# Fitting a minibinder around a proline on a DUF985 protein

A proline sits in a loop of our target, a DUF985 domain-containing protein, offering its small nonpolar ring to a partner. Nearby lie arginine-bearing strands and another loop with a pair of phenylalanines. The binder is a 79-residue miniprotein that meets this surface mostly with its strands.

Target sequence: MPTAAEIIARLELRPHPEGGHYRETFRDQTTDANGRSRSTLIYFLLARGERSHWHRIDAVESWHYYAGSPLTLRIAHDGCSQHEVRLGTDLLNGERPQAIVPADAWQTAETTGEWTLVGCTVAPAFEFAKFELAPKGWEP

Starting binder: DLELIVEALNAYLKKNFGLSFLEFDIEAELEEAKIESGDITYWVYWKPKGDRLEVVMIAIDEDGNYKTYKFSVPLPKRR

Predicted structure:
């Protein structure tokens, strides 16, 4: 198994302000009526000791497990209980390789081991203008 | 044009935040820059929109507290 540092170098990942490392690999050149791209796709890597800090965006996000240890994703909507998804391939023990975060839901994630590599799609496209980090220590 | 963007963004950041960056700190294809100043890391993202840059800057201090700034920077006229 490669190290997190080797993956970062090989996939040319860069630090993300939410935590972890990413690289946008796709941004649809087709736009909607407001000029917003229809979708984006990134690689996203979380290593031991890193967290995707509580954040939300104005679009639906899907998480796709690729490799590494299982990842814990927590999702919270206003007025709803938060729930947890364990991203991984052990289907018989409660893991699933996909998860959907609804638009405007708060989300946070961390790996259960040395690292987890995922893909994340956002539709309509991810924009930092619509990205919101929660204050440090904030819980839904 | 990357040179115009760097010039306009640096002028604005210097005037309004006391920040500057070197041209090679720019990831032009990704429209982003990362600036470290004292104990604060600034993550700067932009896109051109007409005669302006629409900018999002996320400041993260050494304790992990976040602040997001959203602003628009005029681009210089074509030379």
């Amino acid at each position: 198994m490669p190290t997190a540092a080797e993956i970062i170098a090989r996939l040319e990942l860069r630090p993300h302000p939410e935590g972890g490392h990413y690289r946008e690999t796709f941004r649809d050149q087709t736009t909607d009526a407001n000029g917003r791209s229809r979708s984006t796709l990134i690689y996203f890597l979380l290593a031991r000791g890193e967290r995707s800090h509580w954040h939300r965006i104005d679009a639906v996000e899907s998480w796709h497990y690729y490799a590494g240890s299982p990842l814990t994703l927590r999702i919270a909507h206003d007025g709803c209980s938060q729930h947890e998804v364990r991203l991984g391939t052990d289907l018989l023990n409660g893991e699933r390789p996909q998860a959907i975060v609804p638009a405007d839901a708060w989300q946070t994630a961390e790996t259960t081991g040395e690292w987890t590599l995922v893909g994340c799609t956002v539709a309509p496209a991810f924009e930092f203008a619509k990205f919101e980090l929660a204050p440090k220590g904030w819980e839904p | 044009d990357l040179e115009l963007i760097v010039e306009a963004l640096n002028a604005y950041l210097k005037k309004n935040f006391g920040l500057s960056f070197l041209e090679f700190d720019i990831e032009a294809e990704l429209e982003e820059a990362k600036i470290e100043s004292g104990d604060i890391t600034y993550w700067v993202y932009w896109k051109p929109k007409g005669d302006r840059l629409e900018v999002v800057m996320i400041a993260i201090d050494e304790d992990g507290n976040y602040k997001t700034y959203k602003f628009s920077v005029p681009l210089p006229k074509r030379r």

The structures here are all computer-generated, and every effect on binding is predicted from them rather than measured. Each mutant is built on the running best, initially the starting binder, and changes always refer to binder positions.

## The strands facing Pro17

In the event of p.Leu30Phe/p.Ile58Asn, affinity for the target will probably fall sharply. The binder's loop residue Leu30 rests against target Arg14, while Ile58, on strand 4, touches target Pro17 and Phe131. A polar asparagine seems a poor match for those nonpolar rings, but the mutant cannot be placed reliably on the target, and either change could be responsible.

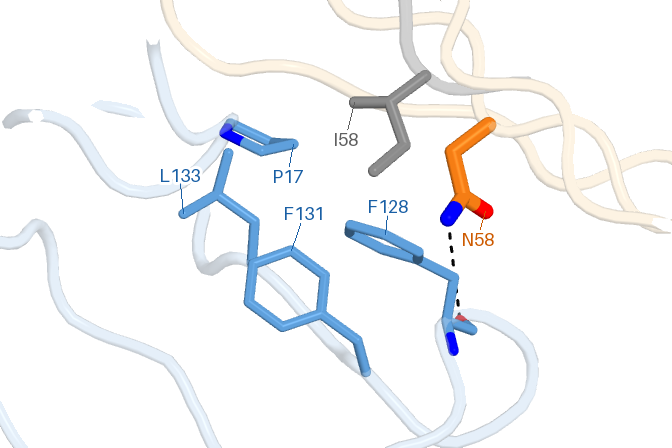
The p.Ile58Asn change, with the old side chain in gray, the new one in orange, and target Pro17, Phe128, Phe131 and Leu133 in blue. Dashes in these pictures mark polar contacts in a single prediction; the text counts only contacts that most of the models share.

Introducing p.Glu27Trp/p.Tyr45Val is predicted to lower binding. Glu27, on binder strand 1, forms a salt bridge with target Arg14, and Tyr45, on strand 3, lies against target Pro17 and Phe128. Tryptophan removes the charge and valine has less reach than tyrosine. Both losses could matter, though the mutant's position is too uncertain to read its contacts.

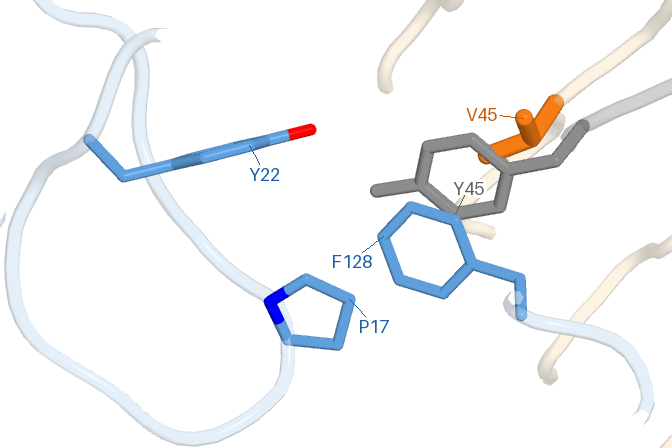
The p.Tyr45Val change beside target Pro17, Tyr22 and Phe128.

Judged against the running best, p.Trp43Thr/p.Lys47Arg confers diminished predicted binding. On binder strand 3, Trp43 covers target Pro15, His16 and Pro17, and Lys47 pairs with target Glu127. Arginine keeps the positive charge, so losing the broad aromatic ring is the likelier problem. Again, no trustworthy arrangement emerges to confirm it.

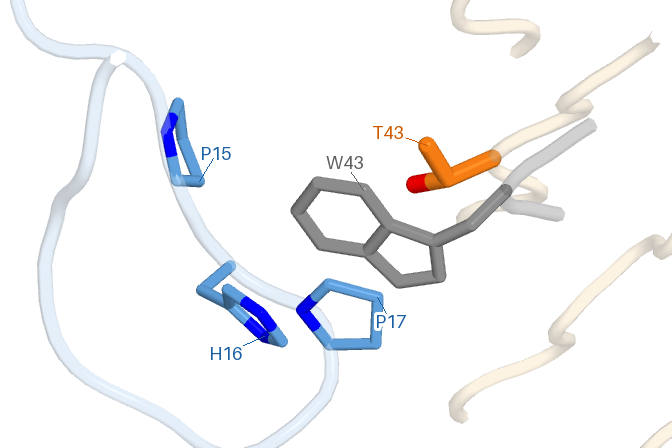
The p.Trp43Thr change with target Pro15, His16 and Pro17.

The modelled grip of the p.Glu27Asp/p.Trp43Phe/p.Thr68Lys mutant tightens greatly, and it becomes the running best. On binder strand 5, Thr68 has no stable partner, whereas Lys68 hydrogen-bonds to the target backbone at Phe128, Ala129 and Phe131. A long side chain tipped with an ammonium group is well suited to a loop's carbonyl oxygens.

The binder's Phe43 keeps the tryptophan's contacts. Its shorter Asp27 still touches target Arg14 but moves its salt bridge to Arg23. Binder Glu29 also pairs with that arginine, and binder Asp25 gains a salt bridge and a backbone hydrogen bond with target Arg14. The changes arrive together, so none can claim the gain alone.

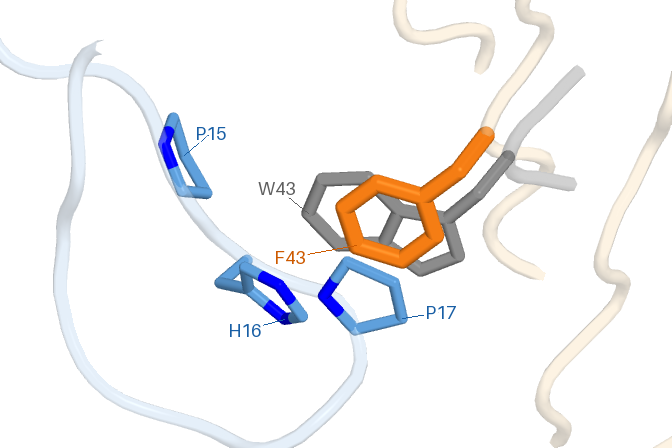
The p.Trp43Phe change against target Pro15, His16 and Pro17.

## Along the target loop from Phe128 to Lys136

The expected effect of p.Lys34Ile/p.Tyr66Asn on affinity is beneficial, and both changes carry forward. Position 34, on binder strand 2, touches target Pro15 before and after, but isoleucine may be the better nonpolar partner. On strand 5, Asn66 stays against target Leu133 and trades tyrosine's hydrogen bond to that residue's backbone for one to the backbone of Ala134. Binder Asn65 also settles against target Lys136.

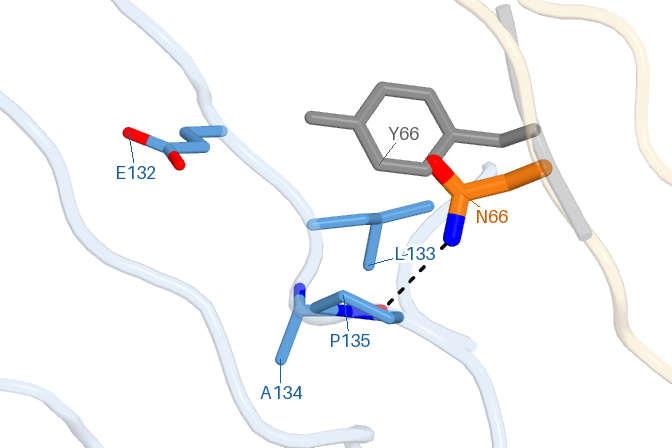
The p.Tyr66Asn change alongside target Glu132, Leu133, Ala134 and Pro135.

With p.Tyr45Asn/p.Trp46Tyr, affinity will probably decrease. Binder Asn45 still reaches target Phe128 but lets go of Pro17, while neither side chain at binder position 46 makes lasting contact with the target. Losses elsewhere include the salt bridge from binder Glu32 to target Arg14. The missing ring at 45 is a plausible cause, although the change at 46 could affect the binder's own fold.

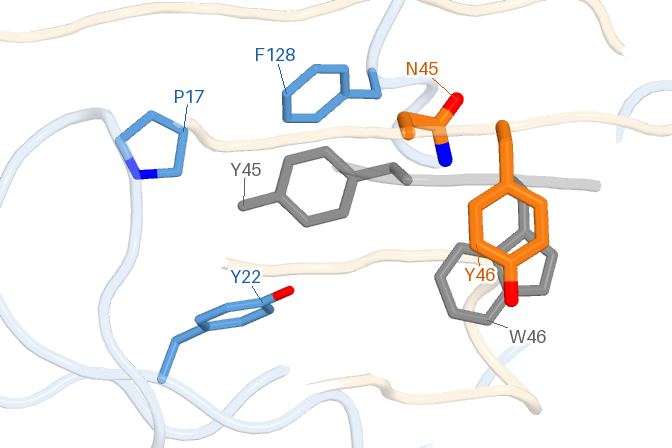
The p.Tyr45Asn/p.Trp46Tyr changes near target Pro17, Tyr22 and Phe128.

Introducing p.Glu32Asp/p.Val56Tyr/p.Lys68Trp is expected to lower binding greatly. Binder Trp68 leans on target Phe128 and Phe131 but makes none of lysine's hydrogen bonds to the backbone. On strand 4, Tyr56 keeps valine's contact with target Ala129 and loses Phe128. On strand 2, Asp32 holds target Arg14 but gives up a hydrogen bond to Tyr22. Extra aromatic bulk appears to be a poor trade for well-placed polar contacts.

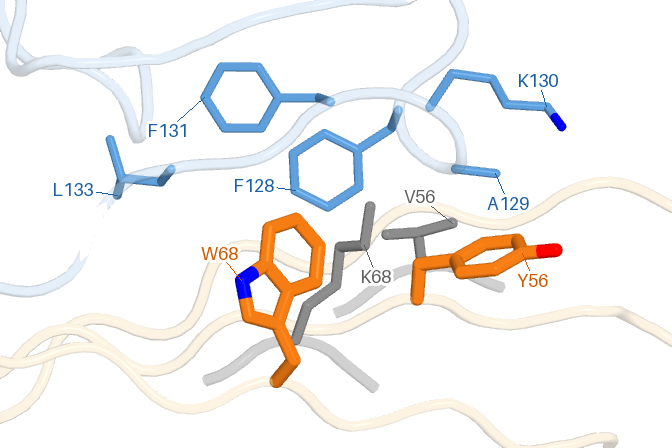
The p.Val56Tyr/p.Lys68Trp changes with target Phe128, Ala129, Phe131 and Leu133.

## The edges of the site

Compared with the running best, p.Leu30Gln/p.Gly64Arg confers improved predicted binding and takes its place. The binder's Leu30, by now lying against target Arg23 and Glu24, becomes a glutamine that hydrogen-bonds to the Glu24 backbone. An amide plausibly suits this polar patch better than a hydrocarbon.

On strand 5, Gly64 only grazes target Lys136, whereas Arg64 bonds to the backbone of target Pro17 and rests on His53. Binder Ile60 and Asp63 also pick up target Leu133 and Lys136, respectively.

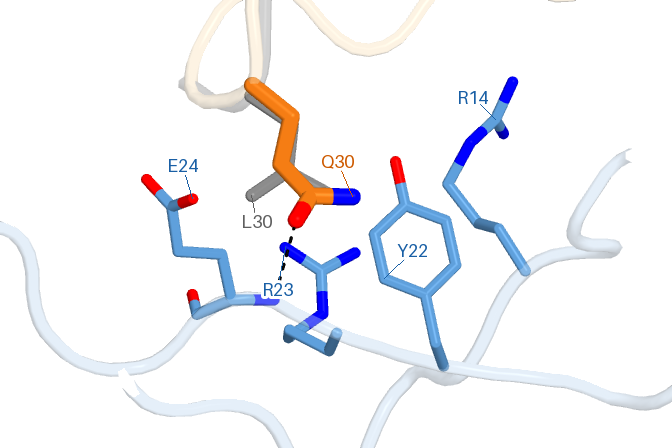
The p.Leu30Gln change among target Arg14, Tyr22, Arg23 and Glu24.

The computed grip of the p.Val56Ile/p.Arg64Gly mutant neither tightens nor loosens appreciably, so the running best stays. Binder Ile56 touches target Phe128 and Ala129 just as valine does. Restoring glycine removes the arginine's contacts and those just gained by binder Ile60 and Asp63, and binder Lys70 loses its hydrogen bond to target Ala129. This hints that Gln30 matters more than Arg64 in the previous gain, unless the isoleucine offsets a loss.

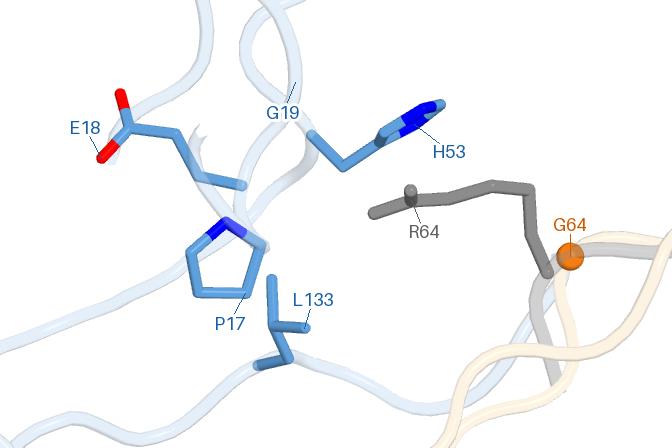
The p.Arg64Gly change near target Pro17, His53 and Leu133.

## Between Pro17 and the phenylalanine loop

The predicted effect of p.Ile34Gly/p.Phe43Met/p.Val56Trp on affinity is strongly detrimental. Binder Gly34 has no side chain to lay on target Pro15. Met43 touches target Pro17 and Phe128 but abandons Pro15 and His16, and Trp56 retains only target Ala129. The whole binder shifts, with its Ile58 and Arg64 losing target Pro17. Removing cover from the prolines while adding bulk at 56 may unseat the sheet.

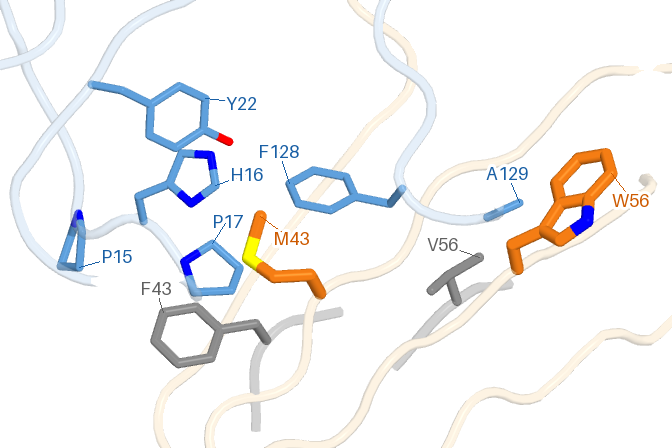
The p.Phe43Met/p.Val56Trp changes with target Pro15, His16, Pro17, Phe128 and Ala129.

In the event of p.Gln30Lys/p.Tyr45Trp, affinity will probably drop. Binder Lys30 gives up the hydrogen bond to target Glu24 and brings a positive charge close to Arg23. Binder Trp45 keeps tyrosine's partners, target Pro17 and Phe128. Repulsion is a natural explanation, but some packing on target Arg14, Leu133 and Lys136 also disappears, and the larger ring may contribute.

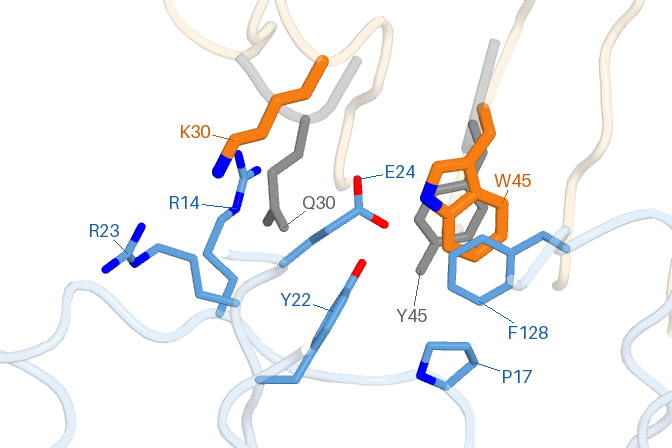
The p.Gln30Lys/p.Tyr45Trp changes beside target Pro17, Arg23, Glu24 and Phe128.

Introducing p.Glu32Pro/p.Phe43Gly/p.Lys68Gln is predicted to cut binding severely. Binder Pro32 cannot reproduce glutamate's bonds to target Arg14 and Tyr22, and Gly43 loses the contacts from target Pro15 to Pro17. Binder Gln68, shorter than lysine and uncharged, merely brushes the phenylalanine loop. The binder's Asp25 and Asp27 also release target Arg14. With so much lost at once, the blame cannot be divided.

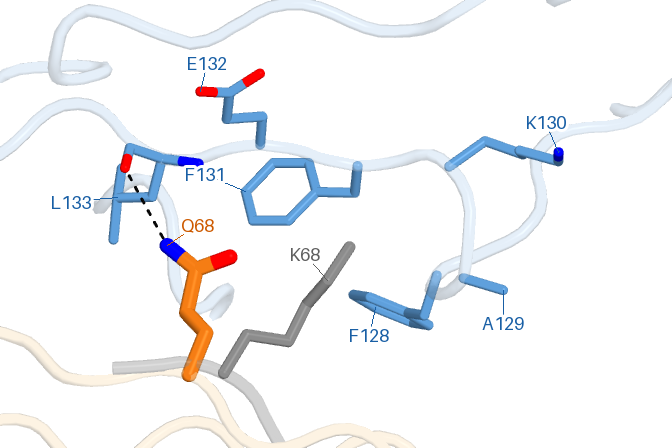
The p.Lys68Gln change along the target loop from Phe128 to Leu133.

Judged against the running best, p.Tyr45Phe/p.Arg64Gly confers essentially no change in predicted binding and is not kept. Binder Phe45 still meets target Pro17 and Phe128, suggesting that the ring matters more than tyrosine's hydroxyl. Glycine at 64 again gives up target Pro17 and His53 at little apparent cost.

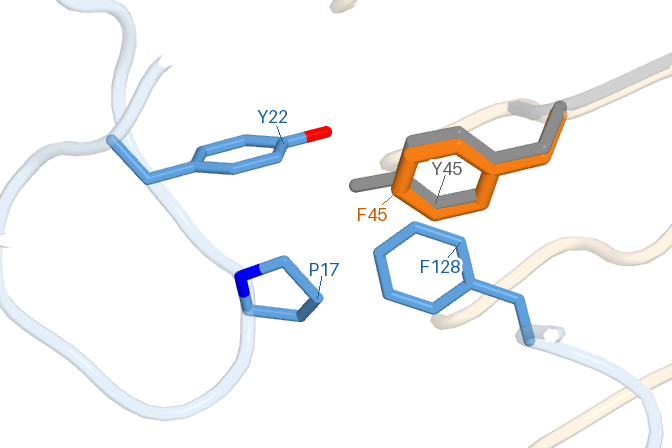
The p.Tyr45Phe change beside target Pro17, Tyr22 and Phe128.

The modelled grip of the p.Asn66Phe/p.Lys68Leu mutant loosens. Binder Phe66 spreads over target Phe131, Glu132 and Leu133 but loses the bond to Ala134, while Leu68 simply rests on target Ala129. Neither new side chain can donate a hydrogen bond, and binder Arg64 also loses its bond to target Pro17. Despite its hydrophobic residues, this target loop seems to prefer partners that satisfy its backbone.

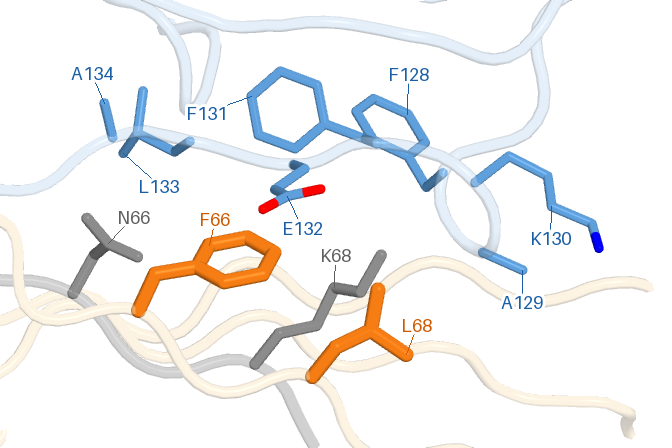
The p.Asn66Phe/p.Lys68Leu changes along target residues Phe128 to Ala134.

Little effect on affinity is expected from p.Phe43Tyr/p.Ile58Trp, and the running best stands. Binder Tyr43 covers the same target stretch as phenylalanine. Trp58 keeps target Pro17 and Phe131 and adds Phe128 and Leu133. However, binder Ile60 loses target Leu133, Asp63 loses target Lys136, and Lys68 loses its bond to target Phe128, so gains and losses may cancel.

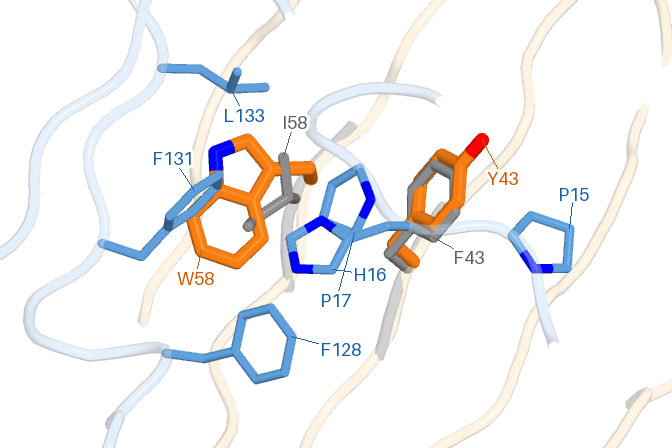
The p.Phe43Tyr/p.Ile58Trp changes with target Pro15, His16, Pro17, Phe128, Phe131 and Leu133.

## Around target Tyr22 and the arginines

With p.Ile26Tyr/p.Tyr45Arg, affinity will probably decline. Position 26, on binder strand 1, only skims target Arg14 in either form. Binder Arg45 keeps target Phe128 and gains a hydrogen bond to Tyr22, but it leaves Pro17 and approaches the target's positively charged Arg27. Binder Lys68 also loses its bond to target Phe128. Repulsion and the lost proline contact likely outweigh the new bond.

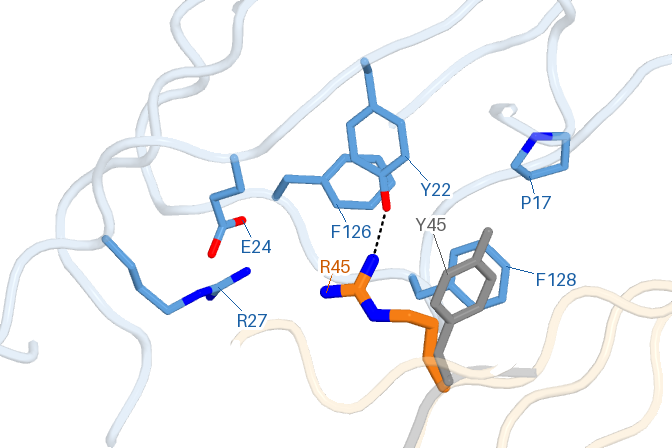
The p.Tyr45Arg change among target Pro17, Tyr22, Arg27 and Phe128.

Introducing p.Glu32Ser/p.Lys47Ala is predicted to leave binding about intact, and neither change is carried forward. Binder Ser32 loses the salt bridge to target Arg14 and the hydrogen bond to Tyr22. Ala47 loses the salt bridge to target Glu127, but also removes a positive charge from beside target Arg27. That relief may compensate, or these bridges may be worth little. Either way, the large earlier losses involving position 32 may owe more to the accompanying changes.

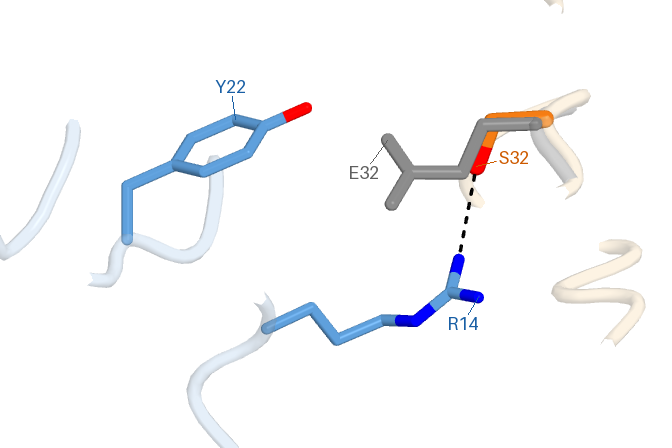
The p.Glu32Ser change next to target Arg14 and Tyr22.

## The whole interface

The best design overall carries p.Glu27Asp/p.Leu30Gln/p.Lys34Ile/p.Trp43Phe/p.Gly64Arg/p.Tyr66Asn/p.Thr68Lys. Its interface is modelled with confidence, and it is predicted to bind far better than the starting binder.

Final binder: DLELIVEALNAYLKKNFGLSFLEFDIDAEQEEAIIESGDITYFVYWKPKGDRLEVVMIAIDEDRNNKKYKFSVPLPKRR

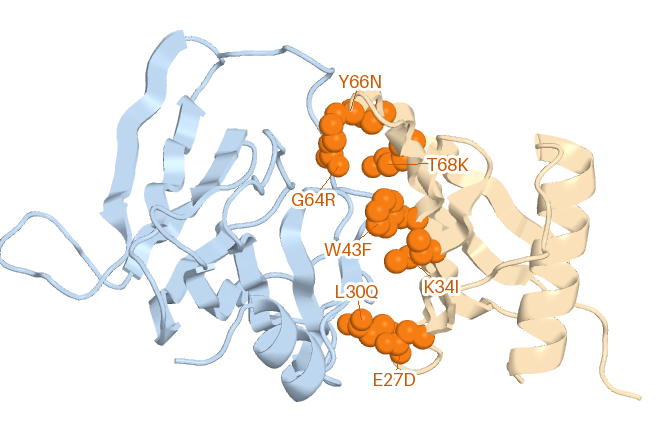
The final complex, with the target in pale blue, the binder in pale orange, and side chains that differ from the start as orange spheres.

Every mutant combines changes, so the lessons for single positions are inferences. Around target Pro15, Pro17 and Phe128, the predictions favor nonpolar cover: an aromatic ring at binder position 43, tyrosine or phenylalanine at 45, isoleucine at 34, compact valine or isoleucine at 56, and a hydrophobic residue at 58, where even tryptophan fits.

Beyond that center, they favor hydrogen bonds to the target's backbone from binder Lys68, Asn66 and Gln30, along with acidic residues at 25 and 27 facing target Arg14 and Arg23. The binder's Arg64 looks negotiable, as do Glu32 and Lys47 when replaced together.

The predictions disfavor losing the ring at binder position 43 or 45, bulky aromatics at 56, a small polar residue at 58, and uncharged replacements for Lys68. They also argue against positive charge at 30 or 45, where it comes close to the target's own arginines.